# Designing a nanobody against a DUF5678 domain-containing protein

The target is a DUF5678 domain-containing protein from Candidatus Lokiarchaeota archaeon.

Target sequence: MDILNELGVDENRLTEIVKIHDESIRWMYENKKEIQELYAGKFIAIYNNEVIANHVNKTILFNKLKEKYSPQEVEEIFIDFINPKGYILIL

Starting nanobody, numbered sequentially along the chain: QVQLQESGGGLVQAGGSLRLSCAASGSTFSFSYMGWYRQAPGKQREFVAISLSTSTAYAGSVKGRFTISRDNAKNTVYLQMNSLEPEDTAVYYCNVYIGSQYYWGQGTQVTVSA

Modelled complex:
């Protein structure tokens, strides 16, 4: 469990970030139809159950987020690419 | 249940390259966290690389030689391993965090000969 701490990675902060991202992913799935319709072919940024930004270029999106949010907030933002084909599984 | 399958391991001479893949099946849409770990014979499992959507981290022994990446369309994560050394010989495992749980693969053997 402490291997990450020995390498200088804060285990508690990592756990916090992944839990926040997991909630964003769950929210994205619950809203998949609308998100697919609005953002197919784009990268989106999700924070606090909301799409807060989008762009076709991931680097431009990321730079815009860094201008508006603190480094800690940027870590908590979840960025994903919305693929109109093949990414959505019918379960 | 999410299942992970690593592939791409094998025997390679020192200085060579390999690309490991970790494919998720069962149900996934996105990965928040992905990690690669390795376990050499007689040693404990050790950290190699992790990726979040906005950041990455590498063990010091592999930094500059290994690169973690993902292909969202294929629901697959990769570990590109360059400049391999005999000390990189190990079973390599991927893990991901999905649906409030960590999932681990079964491992793929990498053997680097002098």
């Amino acid at each position: 469990m402490d291997i990450l701490n020995e390498l200088g990675v804060d285990e508690n902060r990592l756990t916090e970030i992944v839990k926040i991202h997991d909630e964003s992913i769950r929210w994205m799935y619950e809203n998949k139809k609308e998100i697919q319709e609005l953002y197919a072919g784009k990268f989106i940024a999700i924070y606090n159950n909301e799409v807060i930004a989008n762009h076709v270029n991931k680097t431009i999106l990321f730079n815009k987020l860094k201008e508006k949010y603190s480094p800690q907030e940027v870590e908590e933002i979840f960025i994903d690419f919305i693929n109109p084909k093949g990414y959505i599984l019918i379960l | 249940q999410v299942q992970l399958q690593e592939s791409g391991g094998g025997l390679v001479q020192a200085g060579g390259s390999l690309r490991l893949s970790c494919a998720a099946s069962g149900s996934t849409f996105s990965f928040s966290y992905m990690g690669w770990y390795r376990q050499a014979p007689g040693k404990q499992r050790e950290f190699v690389a992790i990726s979040l959507s906005t950041s990455t981290a590498y063990a010091g022994s592999v930094k500059g030689r290994f690169t973690i990446s993902r292909d969202n369309a294929k629901n697959t994560v990769y570990l590109q391993m360059n400049s391999l050394e005999p000390e990189d010989t190990a079973v390599y495992y991927c893990n991901v965090y999905i649906g409030s749980q960590y999932y681990w693969g079964q491992g793929t053997q990498v053997t680097v000969s002098a």

All structures and binding outcomes here are computational predictions, with no experimental measurements behind them.

## Trial 1: S27N, S53L, Y97H

The S27N, S53L and Y97H variant may well bind less tightly than the starting sequence, according to the prediction. In the starting binder, S53 hydrogen bonds to the backbone of target I77 and I79, Y97 rests against target V18 and D22, and S27 has no stable contact.

Leucine cannot make side-chain hydrogen bonds, which could explain the loss, but the variant cannot be placed reliably enough to tell. The starting design remains the parent sequence.

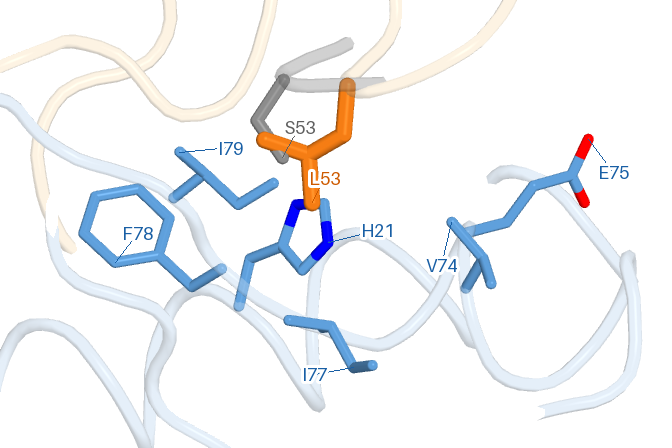
S53L near target I77, F78 and I79, with the old side chain in gray, the new one in orange and target residues in blue. Dashes in these pictures mark polar contacts in a single prediction; the description keeps to bonds found in a majority of the models.

## Trial 2: F29Y, L52Y, S53M

Predicted binding by the F29Y, L52Y and S53M variant trails that of the parent sequence. Beforehand, binder F29 touches target L91, and binder L52 lies against target L14 and I17. Tyrosine may crowd that hydrophobic helical patch, while methionine removes the hydroxyl of binder S53. No trustworthy pose emerges to confirm either explanation.

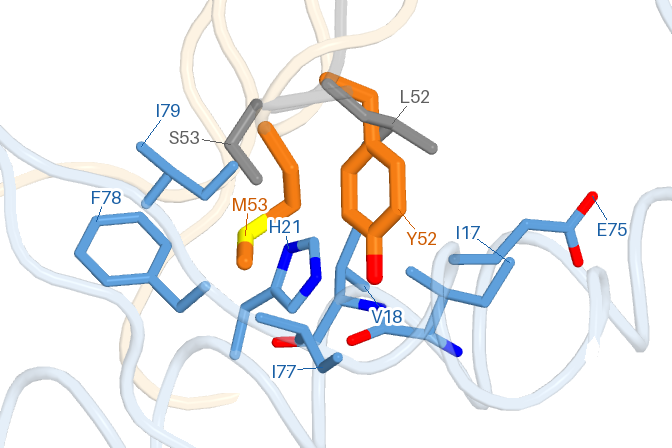
L52Y and S53M overlaid on the parent's pose, near target I17, V18, H21 and F78.

## Trial 3: F29H, F31S, S32A

Checked in silico, F29H with F31S and S32A looks like an upgrade. All lie in CDR1, the first binding loop. As the pose shifts, binder position 29 leaves target L91 for the helical residues I25, R26 and Y29. Binder A32 gives up serine's hydrogen bond to target H21 but nestles against V18, H21 and D22 on that helix. Binder position 31 stays peripheral.

A closer fit along the helix may outweigh the lost bonding, which includes the link from binder S30 to target D80. All three substitutions carry forward.

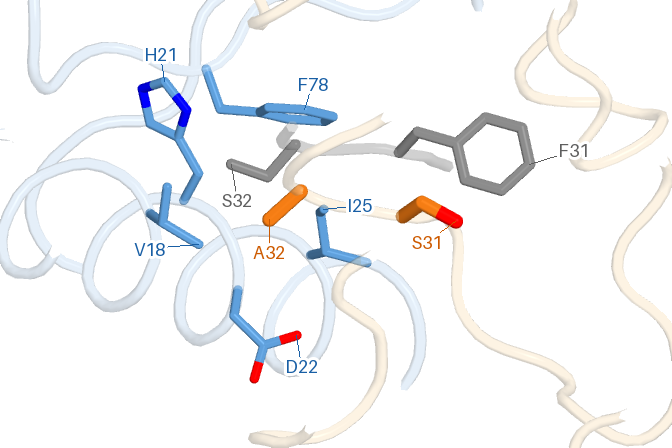
S32A and F31S with target V18, H21, D22, I25 and F78.

## Trial 4: H29Y, S55L, I98R

For the H29Y, S55L and I98R variant, the computed strength of binding shrinks. In the parent sequence, H29 sits against target I25, R26 and Y29, while binder S55 and I98 only graze target L7 and D22, respectively. Leucine near leucine and arginine near aspartate seem chemically compatible, but the variant's placement is uncertain, and the contacts leave the loss unexplained.

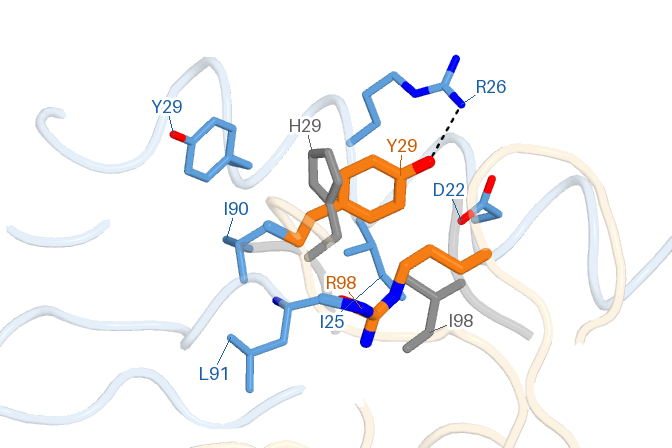
H29Y and I98R with target D22, I25, R26 and Y29.

## Trial 5: Y33H, A57L, G99H

In terms of predicted binding, Y33H with A57L and G99H is a large step backward. In the parent sequence, Y33 covers target V18, A57 meets target E6 and L7, and the G99 backbone hydrogen bonds to target D22. Enlarging small residues so close to the target may cause crowding, though there is no dependable pose to inspect.

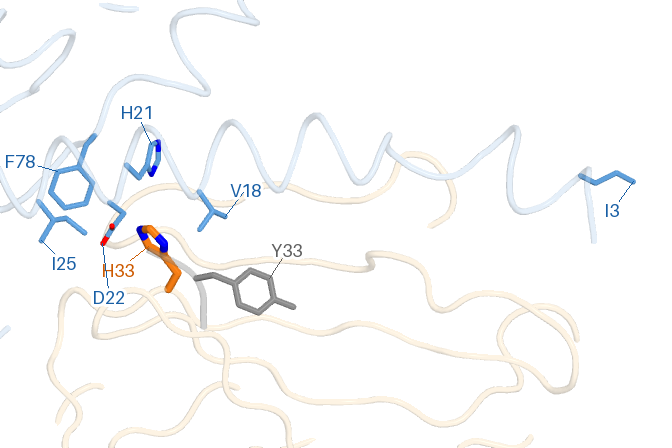
Y33H with target V18, H21 and D22.

## Trial 6: S53I, A57L

The modelled grip of the S53I and A57L variant loosens sharply. Binder S53 normally touches target F78 and hydrogen bonds to the target I79 backbone. Isoleucine offers that strand no hydroxyl, and leucine again adds bulk beside target E6 and L7. Either could be responsible, as the new contacts cannot be established.

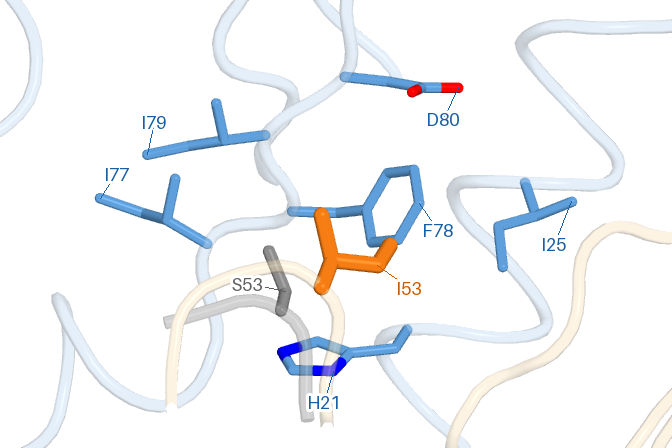
S53I overlaid on the parent's pose, near target H21, F78 and I79.

## Trial 7: S53T, S55A, Y97I

The S53T, S55A and Y97I variant is predicted to bind far less tightly than the parent sequence, and it finds no convincing pose. Threonine keeps a hydroxyl, but its extra methyl may fit poorly against the target strand. Alternatively, isoleucine may be a poor replacement for the binder Y97 ring over target V18 and D22. Binder S55 has little contact to lose.

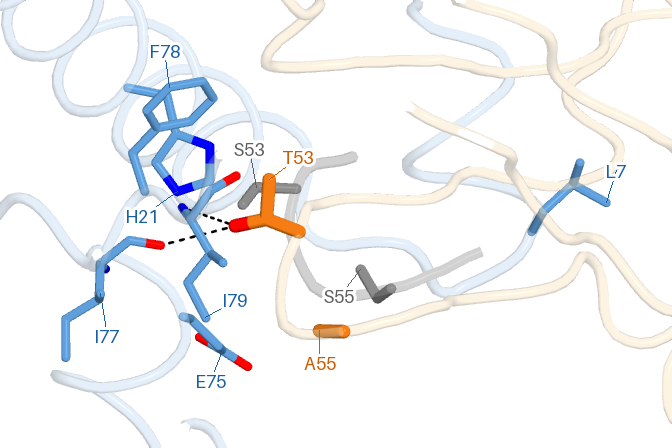
S53T and S55A with target L7, H21, F78 and I79.

## Trial 8: T28I, S55G

Computed binding by the T28I and S55G variant falls short of the parent sequence. Binder T28 only brushes target Y29, as binder S55 does target L7, so these contacts do not explain the decline. Altered loop shape or flexibility is possible, but the variant's position is unresolved.

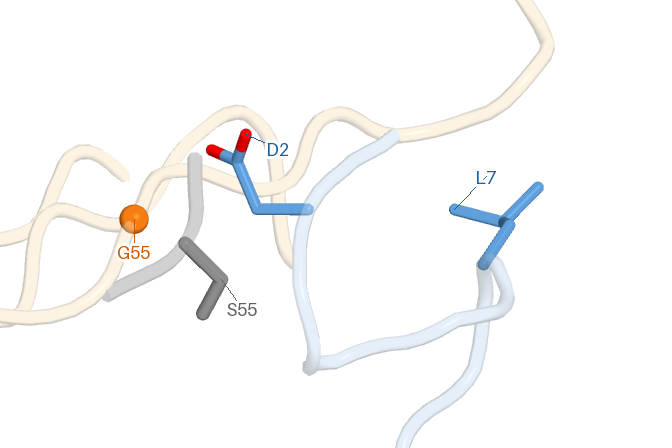
S55G with target D2 and L7.

## Trial 9: S53D, Y97W

In silico, S53D with Y97W looks like a major downgrade. Charged aspartate cannot donate a hydrogen bond as serine can, which may matter beside the target I79 backbone. Tryptophan may be too large for the place binder Y97 occupies on target V18 and D22. Without a reliable pose, both remain inferences.

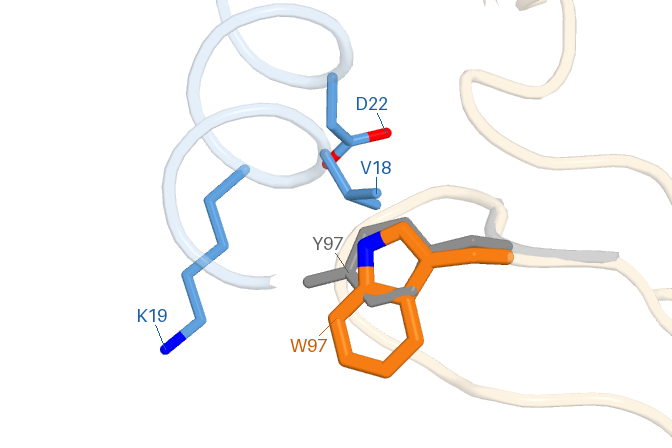
Y97W overlaid on the parent's pose, beside target V18, K19 and D22.

## Trial 10: S30Q, Y33G, A57M

For the S30Q, Y33G and A57M variant, predicted binding strength holds about steady. The pose shifts, and binder position 30 switches its hydrogen bond from target Y29 to D80. Binder G33 largely loses contact with target V18, while binder M57 reaches target L14 instead of E6 and L7.

Elsewhere, binder S100 gains a hydrogen bond to target D22, and packing against target I3 is lost. Gains and losses seem to cancel, and the parent sequence stays.

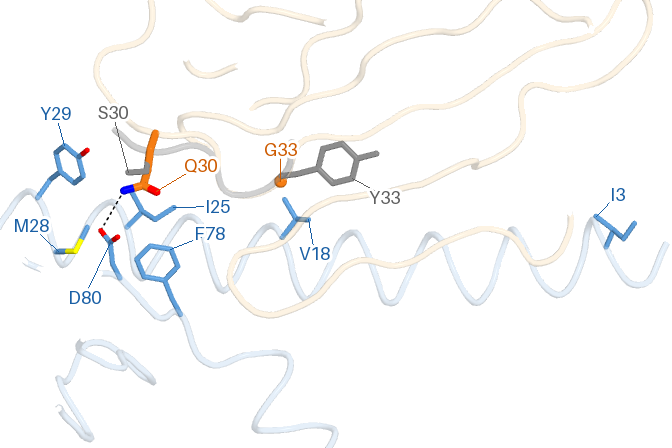
S30Q and Y33G with target V18, I25, Y29 and D80.

## Trial 11: S31F, S55L, I98R

In terms of predicted binding, S31F with S55L and I98R is a large improvement over the parent sequence. In CDR3, the third binding loop, R98 forms a salt bridge with target D22, which isoleucine only skimmed. Binder F31 and L55 remain marginal contacts. The pose adjusts, bringing binder I50 onto target L14 and binder L52 onto target V18 and H21, while binder A32 leaves target V18 and D22.

Charge pairing is an appealing explanation, but S55L and I98R also appear in the losing trial 4, so their value seems to depend on CDR1. All three substitutions carry forward.

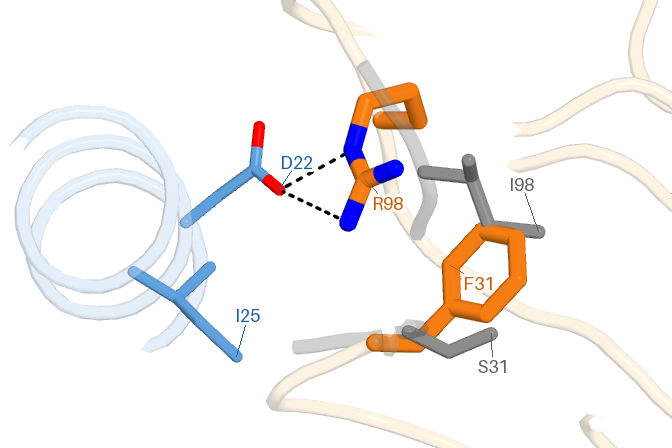
I98R and S31F near target D22 and I25, with the parent overlaid on the variant's pose.

## Trial 12: H29Y, T54V

The modelled grip of the H29Y and T54V variant tightens. Binder Y29 keeps histidine's contacts with target I25, R26 and Y29, perhaps covering them better with its larger ring. In CDR2, V54 loses threonine's hydrogen bond to target K58 but still touches it and adds hydrophobic contact with target I79. Binder A32 also gains target F78.

Tyrosine at binder position 29 accompanied losses in trials 2 and 4, so it cannot simply take the credit. Both substitutions join the parent sequence.

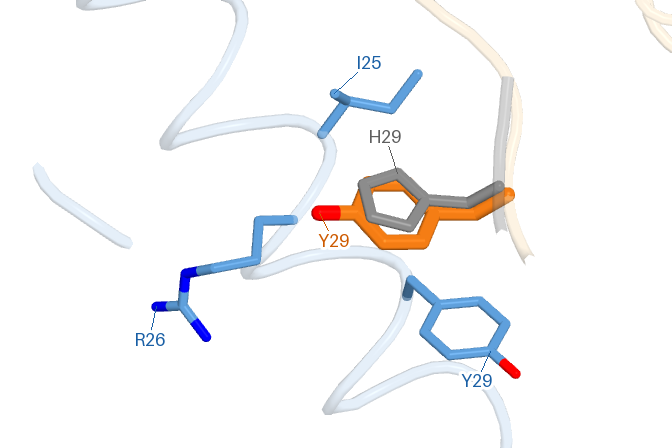
H29Y with target I25, R26 and Y29.

## Trial 13: Y29N, A59V, G99L

The Y29N, A59V and G99L variant is expected to bind far less tightly than the parent sequence. It adopts a different pose, with binder N29 away from the helix and only grazing target D80 and N83. Binder L99 keeps the backbone bond to target D22 and adds target I25 and R26, while binder position 59 stays out of contact. Losing the aromatic ring plausibly contributes to the decline.

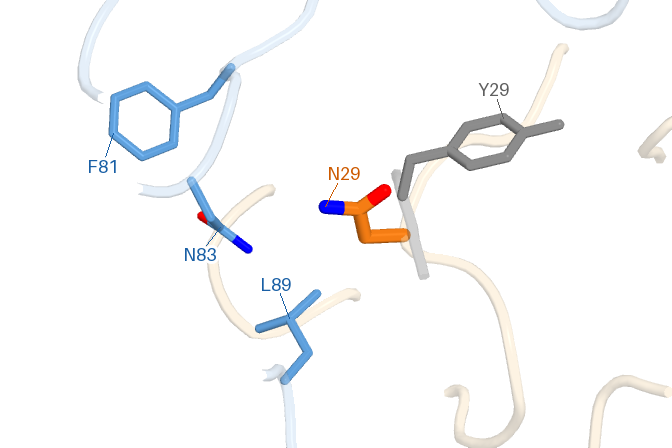
Y29N near target F81, N83 and L89, with the parent overlaid on the variant's pose.

## Trial 14: Y29M, Y97R

Predicted binding by the Y29M and Y97R variant lags far behind the parent sequence. Binder M29 retains tyrosine's partners. Binder R97 keeps target V18 and trades target K19 and D22 for a salt bridge to E11, a hydrogen bond to T15 and contact with L14.

The pose shifts, however, separating binder A32 and S53 from target F78, and binder V54 from target K58. The new polar contacts may not repay that lost packing.

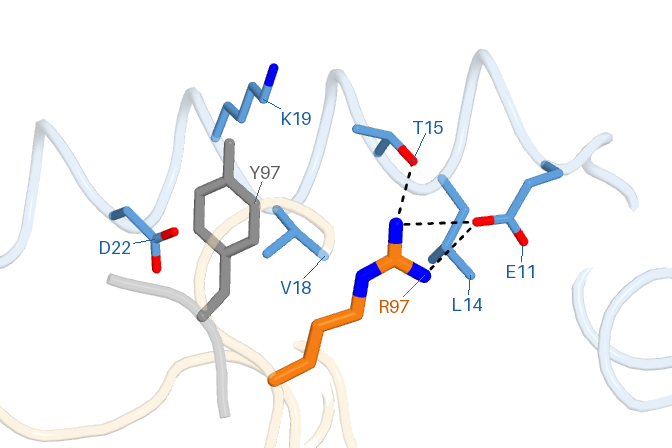
Y97R with target E11, L14, T15, V18, K19 and D22.

## Trial 15: S30V, A57F

Checked in silico, S30V with A57F looks like a downgrade. Binder V30 now rests on target I25 and binder F57 on target L7, where the smaller residues made little or no contact. These hydrophobic pairings look reasonable and do not account for the loss.

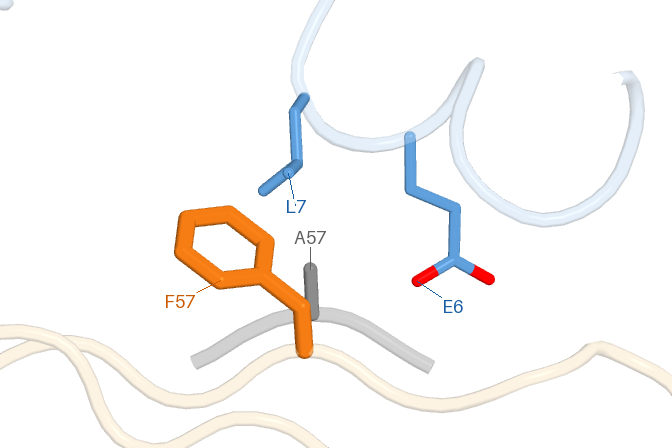
A57F with target E6 and L7.

## Trial 16: Y29W, L52V, Y58R

For the Y29W, L52V and Y58R variant, computed binding strength drops steeply. Binder W29 keeps the same helical partners, the shorter V52 holds target V18 but loses H21, and binder R58 gains only a glancing touch on target L7.

As the pose shifts, binder A32 loses target F78, and binder V54 loses target K58 and I79. As in trial 14, disturbed packing around the target strand may be the cost. The parent sequence stays.

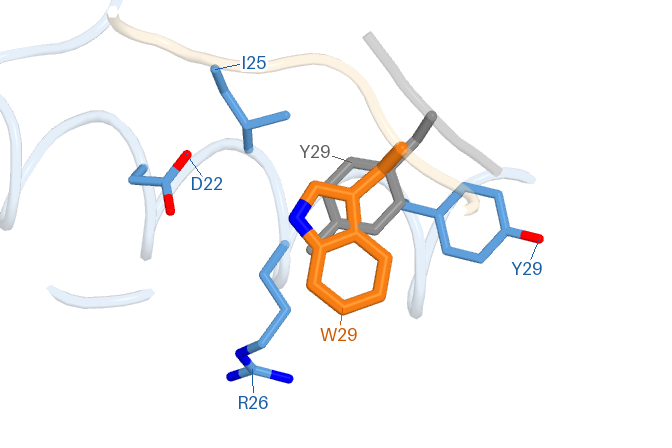
Y29W with target D22, I25, R26 and Y29.

## What this target wants from a binder

The best design comes from trial 12 and is predicted to bind far better than the start. It carries F29Y, S32A, T54V, S55L and I98R, with F31 restored.

Final sequence: QVQLQESGGGLVQAGGSLRLSCAASGSTYSFAYMGWYRQAPGKQREFVAISLSVLTAYAGSVKGRFTISRDNAKNTVYLQMNSLEPEDTAVYYCNVYRGSQYYWGQGTQVTVSA

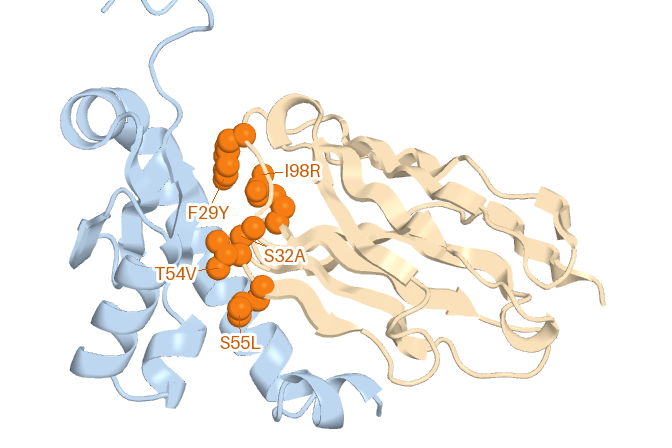
The final complex, with the target in pale blue, the binder in pale orange and side chains that differ from the start as orange spheres.

The predictions favor a binder that covers the target's helical face while holding its strand, although no substitution was tested alone. Along the helix, they favor tyrosine at binder position 29 against target I25, R26 and Y29, and at position 97 against target V18, K19 and D22. Binder Y33, I50 and L52 supply hydrophobic cover around target L14, V18 and H21. Target D22 pairs with a positive side chain at binder position 98 and with the G99 backbone. Binder K63 adds a salt bridge to target E6, and binder Y102 a hydrogen bond to target T15.

Near target F78 and I79, the predictions favor compact binder residues: alanine at 32, valine at 54 and serine at 53, which in the final design hydrogen bonds to target H21.

They argue against replacing binder L52, S53, Y97 or G99, since every variant that does so fares worse, and they show no gain from combinations that enlarge A57. They also discourage adding contacts at the price of packing against target F78 and K58.